# A nanobody against a Macrococcus sporulation protein

A phenylalanine sits in a loop of the target, a sporulation protein from Macrococcus, just ahead of a strand whose backbone is open to pairing. The starting nanobody gathers several side chains around that ring and lays its third binding loop, CDR3, along the strand. Every structure and binding outcome here is computed, and none is measured.

Target sequence: MFKNLLSSIGFDDVAVDTRINQQTYHPDDTIEGLIELKGNVNHIEYIEVQLIERTENQDDTSDFSTFDTVLNKVHLTPETGQDIHFQLDEKRDIQSIDNQFFIMTHVSISNSIDAYDEDEIFFSQS

Starting binder: QVQLVESGGGLVQPGGSLRLSCAASGWPFDKSVMNWVRQPPGKGLEWVSGISQDGSEKTYADSVEGRFTIIRDNDKKMVYLQMTSLKTEDTAVYYCAREFPDRGKKKRGILIVEGQGTQVTVSS

This is the structural model for those sequences.
């Protein structure tokens, strides 16, 4: 059962809705999800789904408070009228399960502003 | 698909120089603010330098200003980091990163580390 954990901010009649199968995972689990596309997909160049570990920036003089490390990603080609299944099953080692983790969806749109969205997930050893 | 490939790292003595390269592909490279980020041994990531889309604005962390220069070539889809006067404290894995809009209250954006990085070791 997939939960709706993302909203898309697309332009010109394009909407992307990403749902993932759980919110909490064991580190070795495969993350499965479903992307629903609505509207004119001809303007979408690609969709990329990333598993992100977010860590604190230790330099308090920087303009950036956090960093996002891509643990795994999948590149998807949009298809009209069909949900797109994805799996994230291989990843870089997690630095710490106590960090924040996200599934980030990037929708690249021709001649328009790209859409970005993210849903928080969690890892547990038990 | 989006790829960022860092190269040019190596072993160098203090006071030495290196030039790091980042080859980008799979997206409209000239639309992105690009940055260098590093991870010293046993520590977290830290921001090093950033460069605007057309290369007209460059920023540096205090610890590297005056020693490092960020450069981009939009025709070749490359970002470089020219490092001089290297110190042992510069030992780290170096990553180039795309800057994405921040949805929170953060000042500038979100840096995404996507490549495998390139190791710089400064040791006598």
């Amino acid at each position: 059962m997939f939960k709706n954990l993302l909203s898309s901010i697309g332009f010109d009649d394009v909407a992307v809705d990403t749902r993932i199968n759980q919110q909490t995972y064991h580190p070795d689990d495969t993350i499965e999800g479903l992307i629903e596309l609505k509207g004119n997909v001809n303007h979408i160049e690609y969709i990329e789904v990333q598993l992100i570990e977010r860590t604190e920036n230790q330099d308090d003089t920087s303009d950036f408070s956090t960093f996002d490390t891509v643990l795994n990603k999948v590149h998807l080609t949009p298809e009209t009228g069909q949900d797109i299944h994805f799996q994230l099953d291989e990843k870089r080692d997690i630095q710490s399960i106590d960090n924040q983790f996200f599934i980030m969806t990037h929708v690249s749109i021709s001649n328009s502003i790209d859409a970005y969205d993210e849903d928080e997930i969690f890892f547990s050893q038990s | 698909q989006v790829q960022l490939v860092e190269s040019g790292g190596g072993l160098v003595q203090p006071g030495g120089s290196l030039r790091l390269s980042c080859a980008a592909s799979g997206w409209p490279f000239d639309k992105s603010v690009m940055n260098w980020v590093r991870q010293p041994p046993g520590k977290g990531l830290e921001w090093v330098s950033g460069i605007s889309q057309d290369g007209s604005e460059k920023t540096y962390a205090d610890s590297v200003e005056g020693r490092f220069t960020i450069i981009r070539d939009n025709d070749k889809k490359m970002v470089y980091l020219q490092m001089t006067s290297l110190k042992t404290e510069d030992t780290a894995v170096y990553y180039c990163a795309r800057e994405f809009p921040d949805r929170g209250k953060k000042k500038r954006g979100i840096l995404i580390v996507e490549g495998q990085g390139t190791q710089v070791t400064v040791s006598s």

Numbering runs sequentially along each chain and follows no antibody scheme. Each candidate makes one or more swaps in the parent, the best binder so far, and replaces it only by ranking higher.

## CDR3 and the surface around target Tyr116

What F100T does, basically, is leave predicted binding about as it was. Binder Phe100 rests against target Met104 and Tyr116, whereas threonine only grazes Tyr116. The ring seems dispensable in this parent.

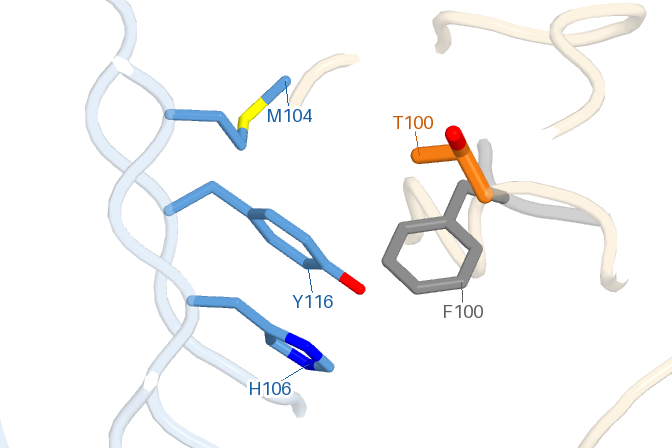
F100T beside target Met104, His106 and Tyr116, with the old side chain gray, the new one orange and target residues blue. Here and below, any dashes link polar atoms that lie close in one sampled model; the text goes by what most predictions agree on, which may be fewer bonds.

Of the parent and the K106S candidate, neither is clearly the better predicted binder. Neither lysine nor serine keeps a lasting hold on the target, so there is apparently little to lose.

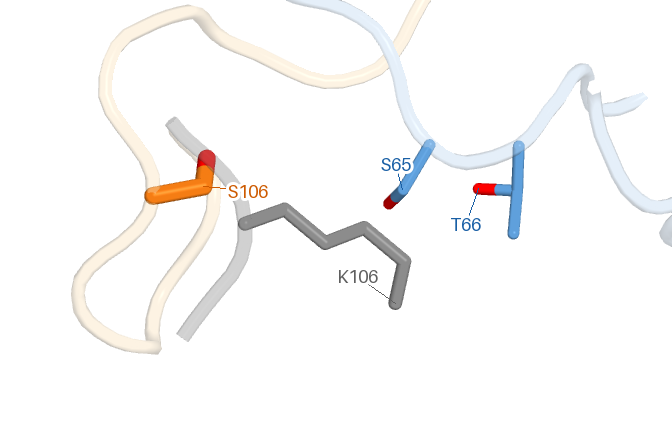
K106S near target Ser65 and Thr66.

The E99L+L111I candidate shows essentially unchanged binding in the model. Like the leucine it replaces, binder Ile111 touches target Phe64 and Phe67 and pairs with the backbone of Asp68. Binder position 99 trades target Phe64 for Leu5 as the pose shifts, and the gains and losses may cancel.

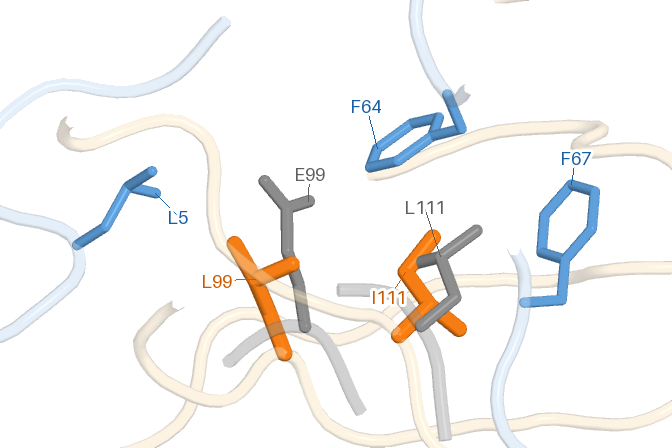
E99L+L111I with target Leu5, Phe64 and Phe67.

On this prediction, F100V would make binding much the same. Valine gives up the ring's contacts with target Met104 and Tyr116, while other CDR3 residues pick up target Ser65 and Asp68, perhaps in compensation. The starting design remains the parent.

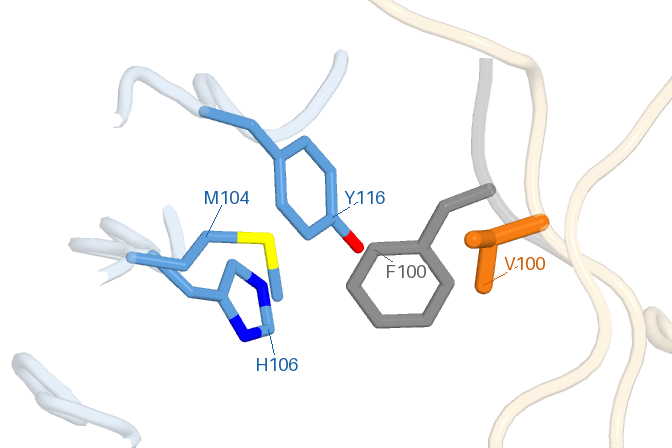
F100V with target Met104, His106 and Tyr116.

## Around the target's Asp68 strand

Candidate I112F gives a loss in predicted affinity. Binder Ile112 only brushes target Gln50, Asp68, Val70 and Met104, while phenylalanine presses against all of them and Ile52 too. More contact need not be better: a bulky ring may fit poorly beside polar groups and paired backbones.

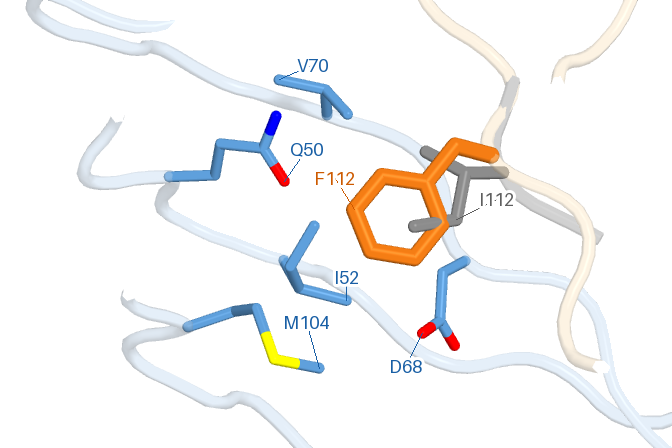
I112F among target Gln50, Ile52, Asp68, Val70 and Met104.

The binder next receives D30G+F100R, and the predicted outcome is an improvement. Binder Arg100 keeps the contacts with target Met104 and Tyr116 and adds salt bridges to Asp68 and Glu118, despite the nearby positive charge of target Arg54. Binder position 30 has no stable contact before or after, but glycine could alter its loop, so neither swap can claim the credit alone. This candidate becomes the parent.

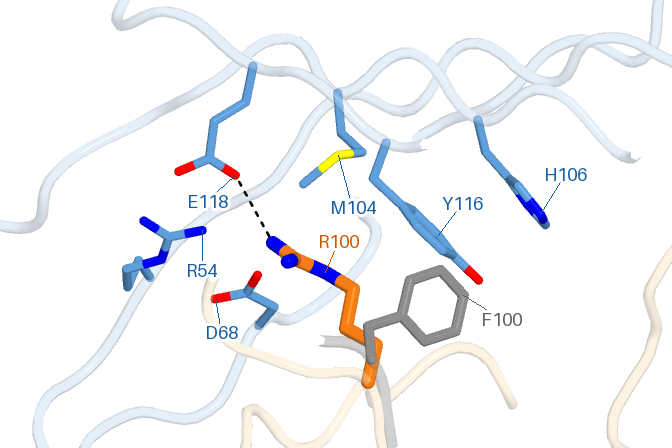
F100R with target Arg54, Asp68, Met104, Tyr116 and Glu118.

What I112T does is boost predicted binding. Where isoleucine skims target Asp68 and Val70, threonine settles against Asp68, suggesting that a small polar side chain suits this acidic neighbor. In the first binding loop, CDR1, binder Trp27 gains contact with target Tyr46, and binder Lys31 hydrogen-bonds to the target backbone at Ile109 and Ser112. The swap is carried forward.

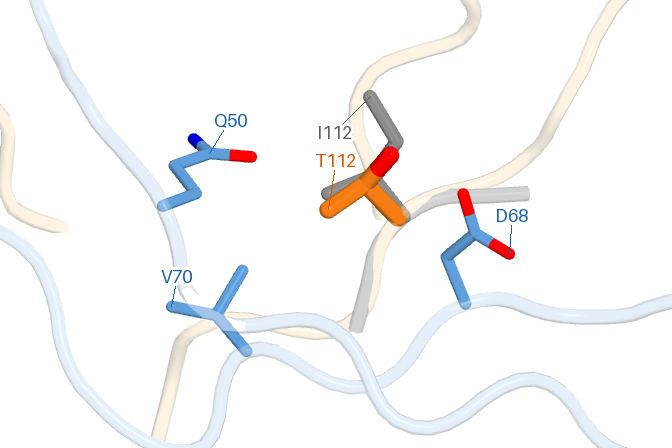
I112T beside target Gln50, Asp68 and Val70.

Of the parent and the G26L+L111Y candidate, the better predicted binder is the parent, by far. Binder Tyr111 keeps target Phe67 and adds a backbone bond to Thr66, but leaves Phe64 for Ser65. Binder Trp47 loses target Phe64 as well, and position 26 loses its faint touch on target Tyr46. Either swap could contribute.

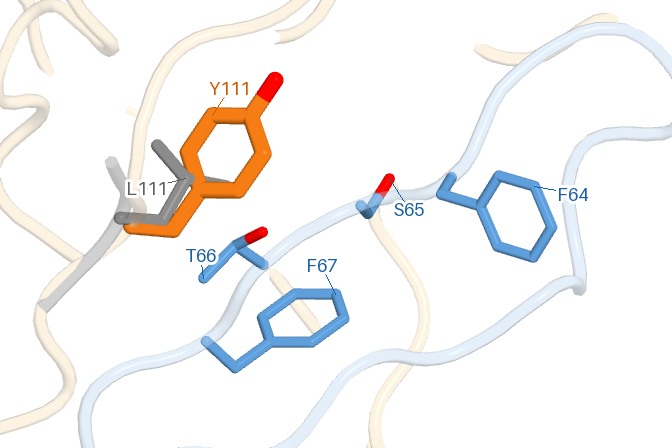
L111Y with target Phe64, Ser65, Thr66 and Phe67.

The V113R candidate shows reduced binding in the model. Arginine preserves valine's backbone bonds to target Asp68 and Val70, and also lies against Thr69 and hydrogen-bonds to it. Elsewhere, binder Pro101 leaves target Tyr116, which may matter, since the local contacts do not explain the decline.

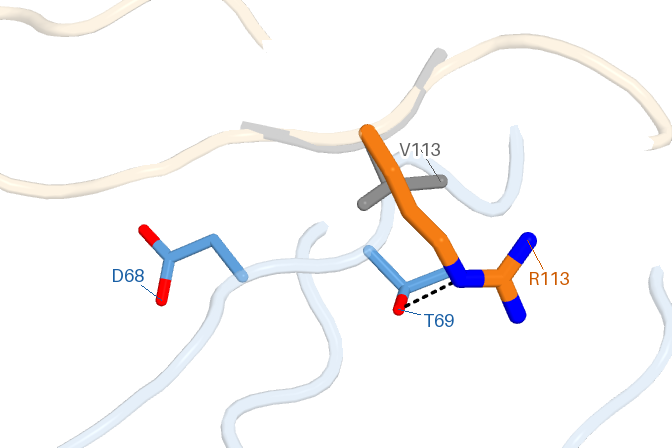
V113R beside target Asp68 and Thr69.

On this prediction, L111W would make binding far weaker. Like tyrosine, tryptophan engages target Ser65 and the Thr66 backbone while abandoning Phe64, which binder Trp47 and Glu99 also lose. This swap comes alone, so it suggests more directly that a large ring at 111 disrupts the cluster around target Phe64.

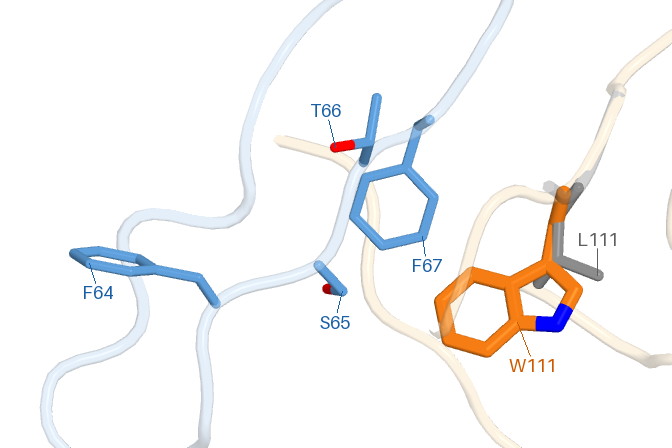
L111W with target Phe64, Ser65, Thr66 and Phe67.

Candidate P28H+L111W gives a large loss in predicted affinity. In the parent, binder Pro28 lightly touches target Glu45 and Ser108, but the new complex is too uncertain for its contacts to be read. The result agrees with L111W alone and says little about the histidine.

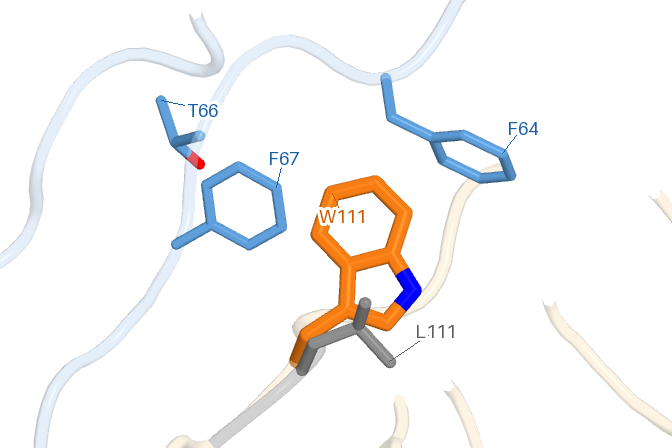
L111W near target Phe64, Thr66 and Phe67.

## CDR1, the framework and the middle of CDR3

The binder next receives W27F+R103P, and the predicted outcome is no real change. Binder Phe27 meets target Tyr46 more lightly than tryptophan does, and binder Lys31 loses its bond to target Ile109. Position 103 holds no consistent contact as arginine or proline. Neither swap is kept.

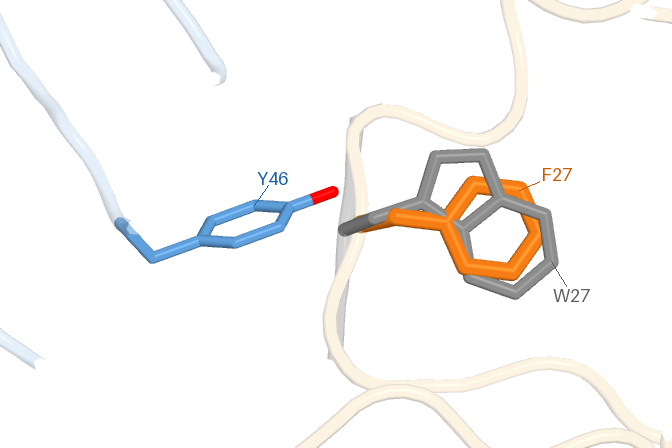
W27F beside target Tyr46.

What N35L+R108N does is sharply reduce predicted binding. In the parent, binder Arg108 lies against target Asp63 and Phe64, and binder Asn35 just reaches that same ring. Disturbance around it is plausible, but the candidate cannot be placed reliably and the swaps cannot be separated.

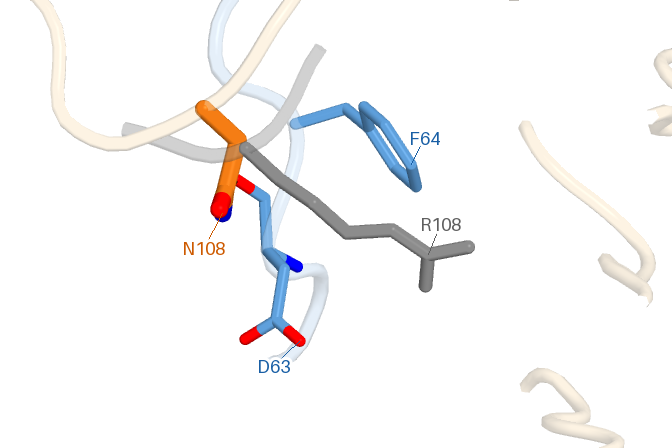
R108N with target Asp63 and Phe64.

Of the parent and the K31H+T112K candidate, the parent is predicted to bind far better. Binder His31 loses lysine's salt bridge to target Asp114 and its bonds to the target backbone. Binder Lys112 leaves target Asp68 to hydrogen-bond with Gln50, and binder Val2 and Trp27 release target Tyr46. Both sites change, so the blame cannot be assigned to one.

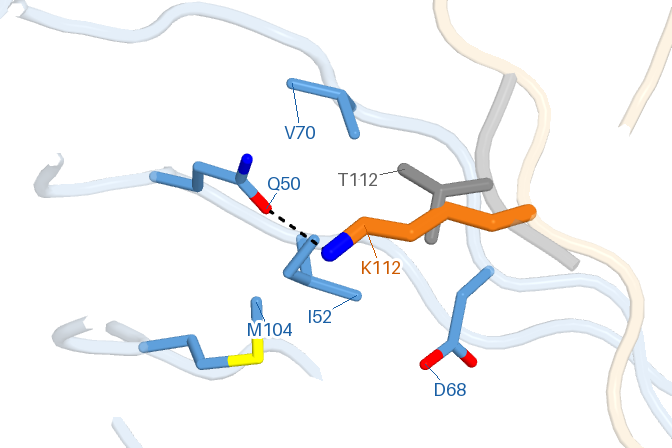
T112K among target Gln50, Ile52, Asp68, Val70 and Met104.

## The start of CDR3 and the target's strands

The R100K candidate shows reduced binding in the model. Lysine keeps target Tyr116 but loses Met104 and the salt bridge to Glu118. Positive charge alone apparently cannot stand in for arginine's longer reach and flat end group.

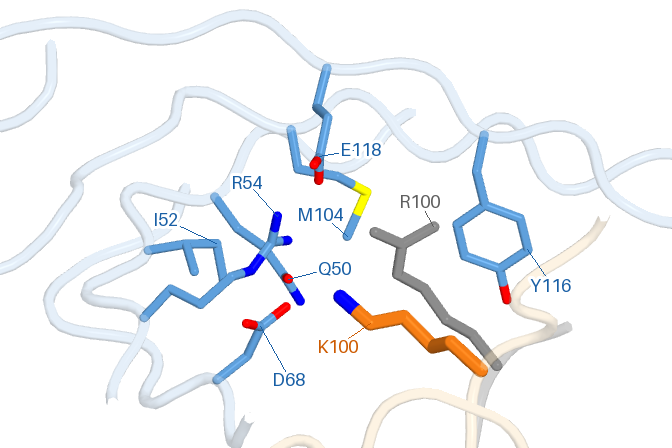
R100K with target Arg54, Asp68, Met104, Tyr116 and Glu118.

On this prediction, F29L+R100F would make binding stronger. Binder Phe100 sits against target His106 and Tyr116, giving up the Glu118 salt bridge and the Met104 contact. Binder Arg103 now reaches target Tyr116, though close to Arg54, and binder Lys31 gains a salt bridge to target Glu45. Position 29 has no lasting contact either way but might reshape CDR1, so the gain belongs to the pair. Both swaps are carried forward.

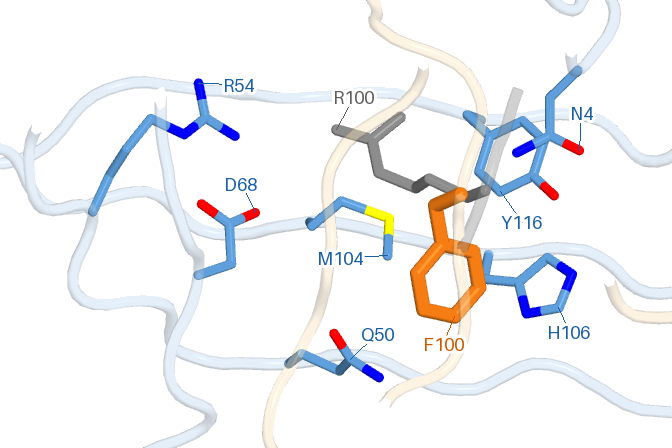
R100F with target Arg54, Asp68, Met104, His106 and Tyr116.

Candidate R98Y gives a loss in predicted affinity. Binder Arg98 forms a salt bridge with target Glu48, whereas tyrosine merely grazes Gln50. The pose shifts, and contacts with target Tyr46 and Glu45 disappear despite new backbone pairing elsewhere. The salt bridge may help orient the binder, and the parent stays.

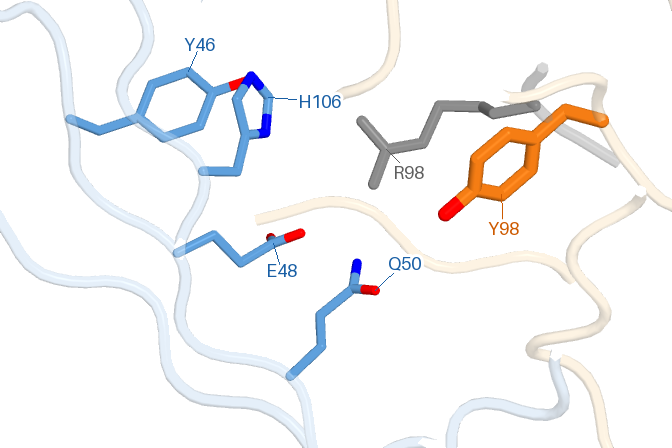
R98Y with target Tyr46, Glu48, Gln50 and His106.

## The interface as a whole

The best design in the series carries F29L+D30G+I112T, with position 100 back at its starting phenylalanine. It ranks far above the start in predicted binding, and its interface is modelled with confidence.

Final binder: QVQLVESGGGLVQPGGSLRLSCAASGWPLGKSVMNWVRQPPGKGLEWVSGISQDGSEKTYADSVEGRFTIIRDNDKKMVYLQMTSLKTEDTAVYYCAREFPDRGKKKRGILTVEGQGTQVTVSS

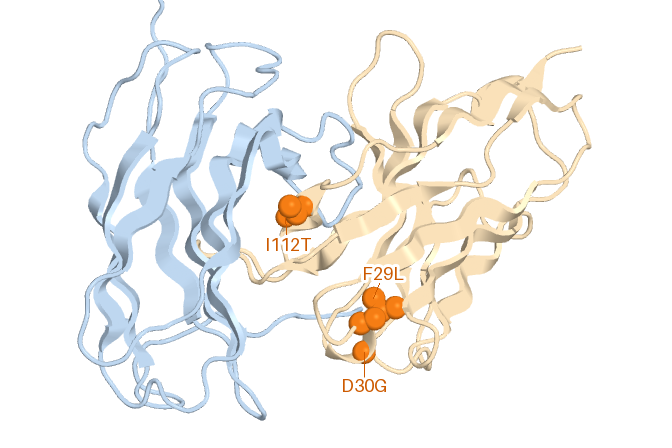
The final complex, with the target pale blue, the binder pale orange and side chains that differ from the start as orange spheres.

The predictions favor a binder whose backbone at 111 and 113 pairs with target Asp68 and Val70, while Leu111 touches target Phe64 and Phe67. Binder Trp47, Glu99 and Arg108 surround the first ring, and Val37 and Leu45 meet the second. Along the paired strand, the preference is for a medium aliphatic side chain at 111, small polar threonine at 112, and valine over arginine at 113.

Around that core, the favored design matches target acids with positive side chains: Arg98 to target Glu48, Lys31 to target Glu45 and Asp114, and Arg103 to target Asp68 and Glu118. Binder position 100, facing target Tyr116, accepts several side chains, and the best choice seems to depend on the rest of the design. The predictions argue against large rings at 111 or 112, lysine in place of arginine at 100, and tyrosine at 98, and they counsel caution with any swap that loosens the hold on target Phe64.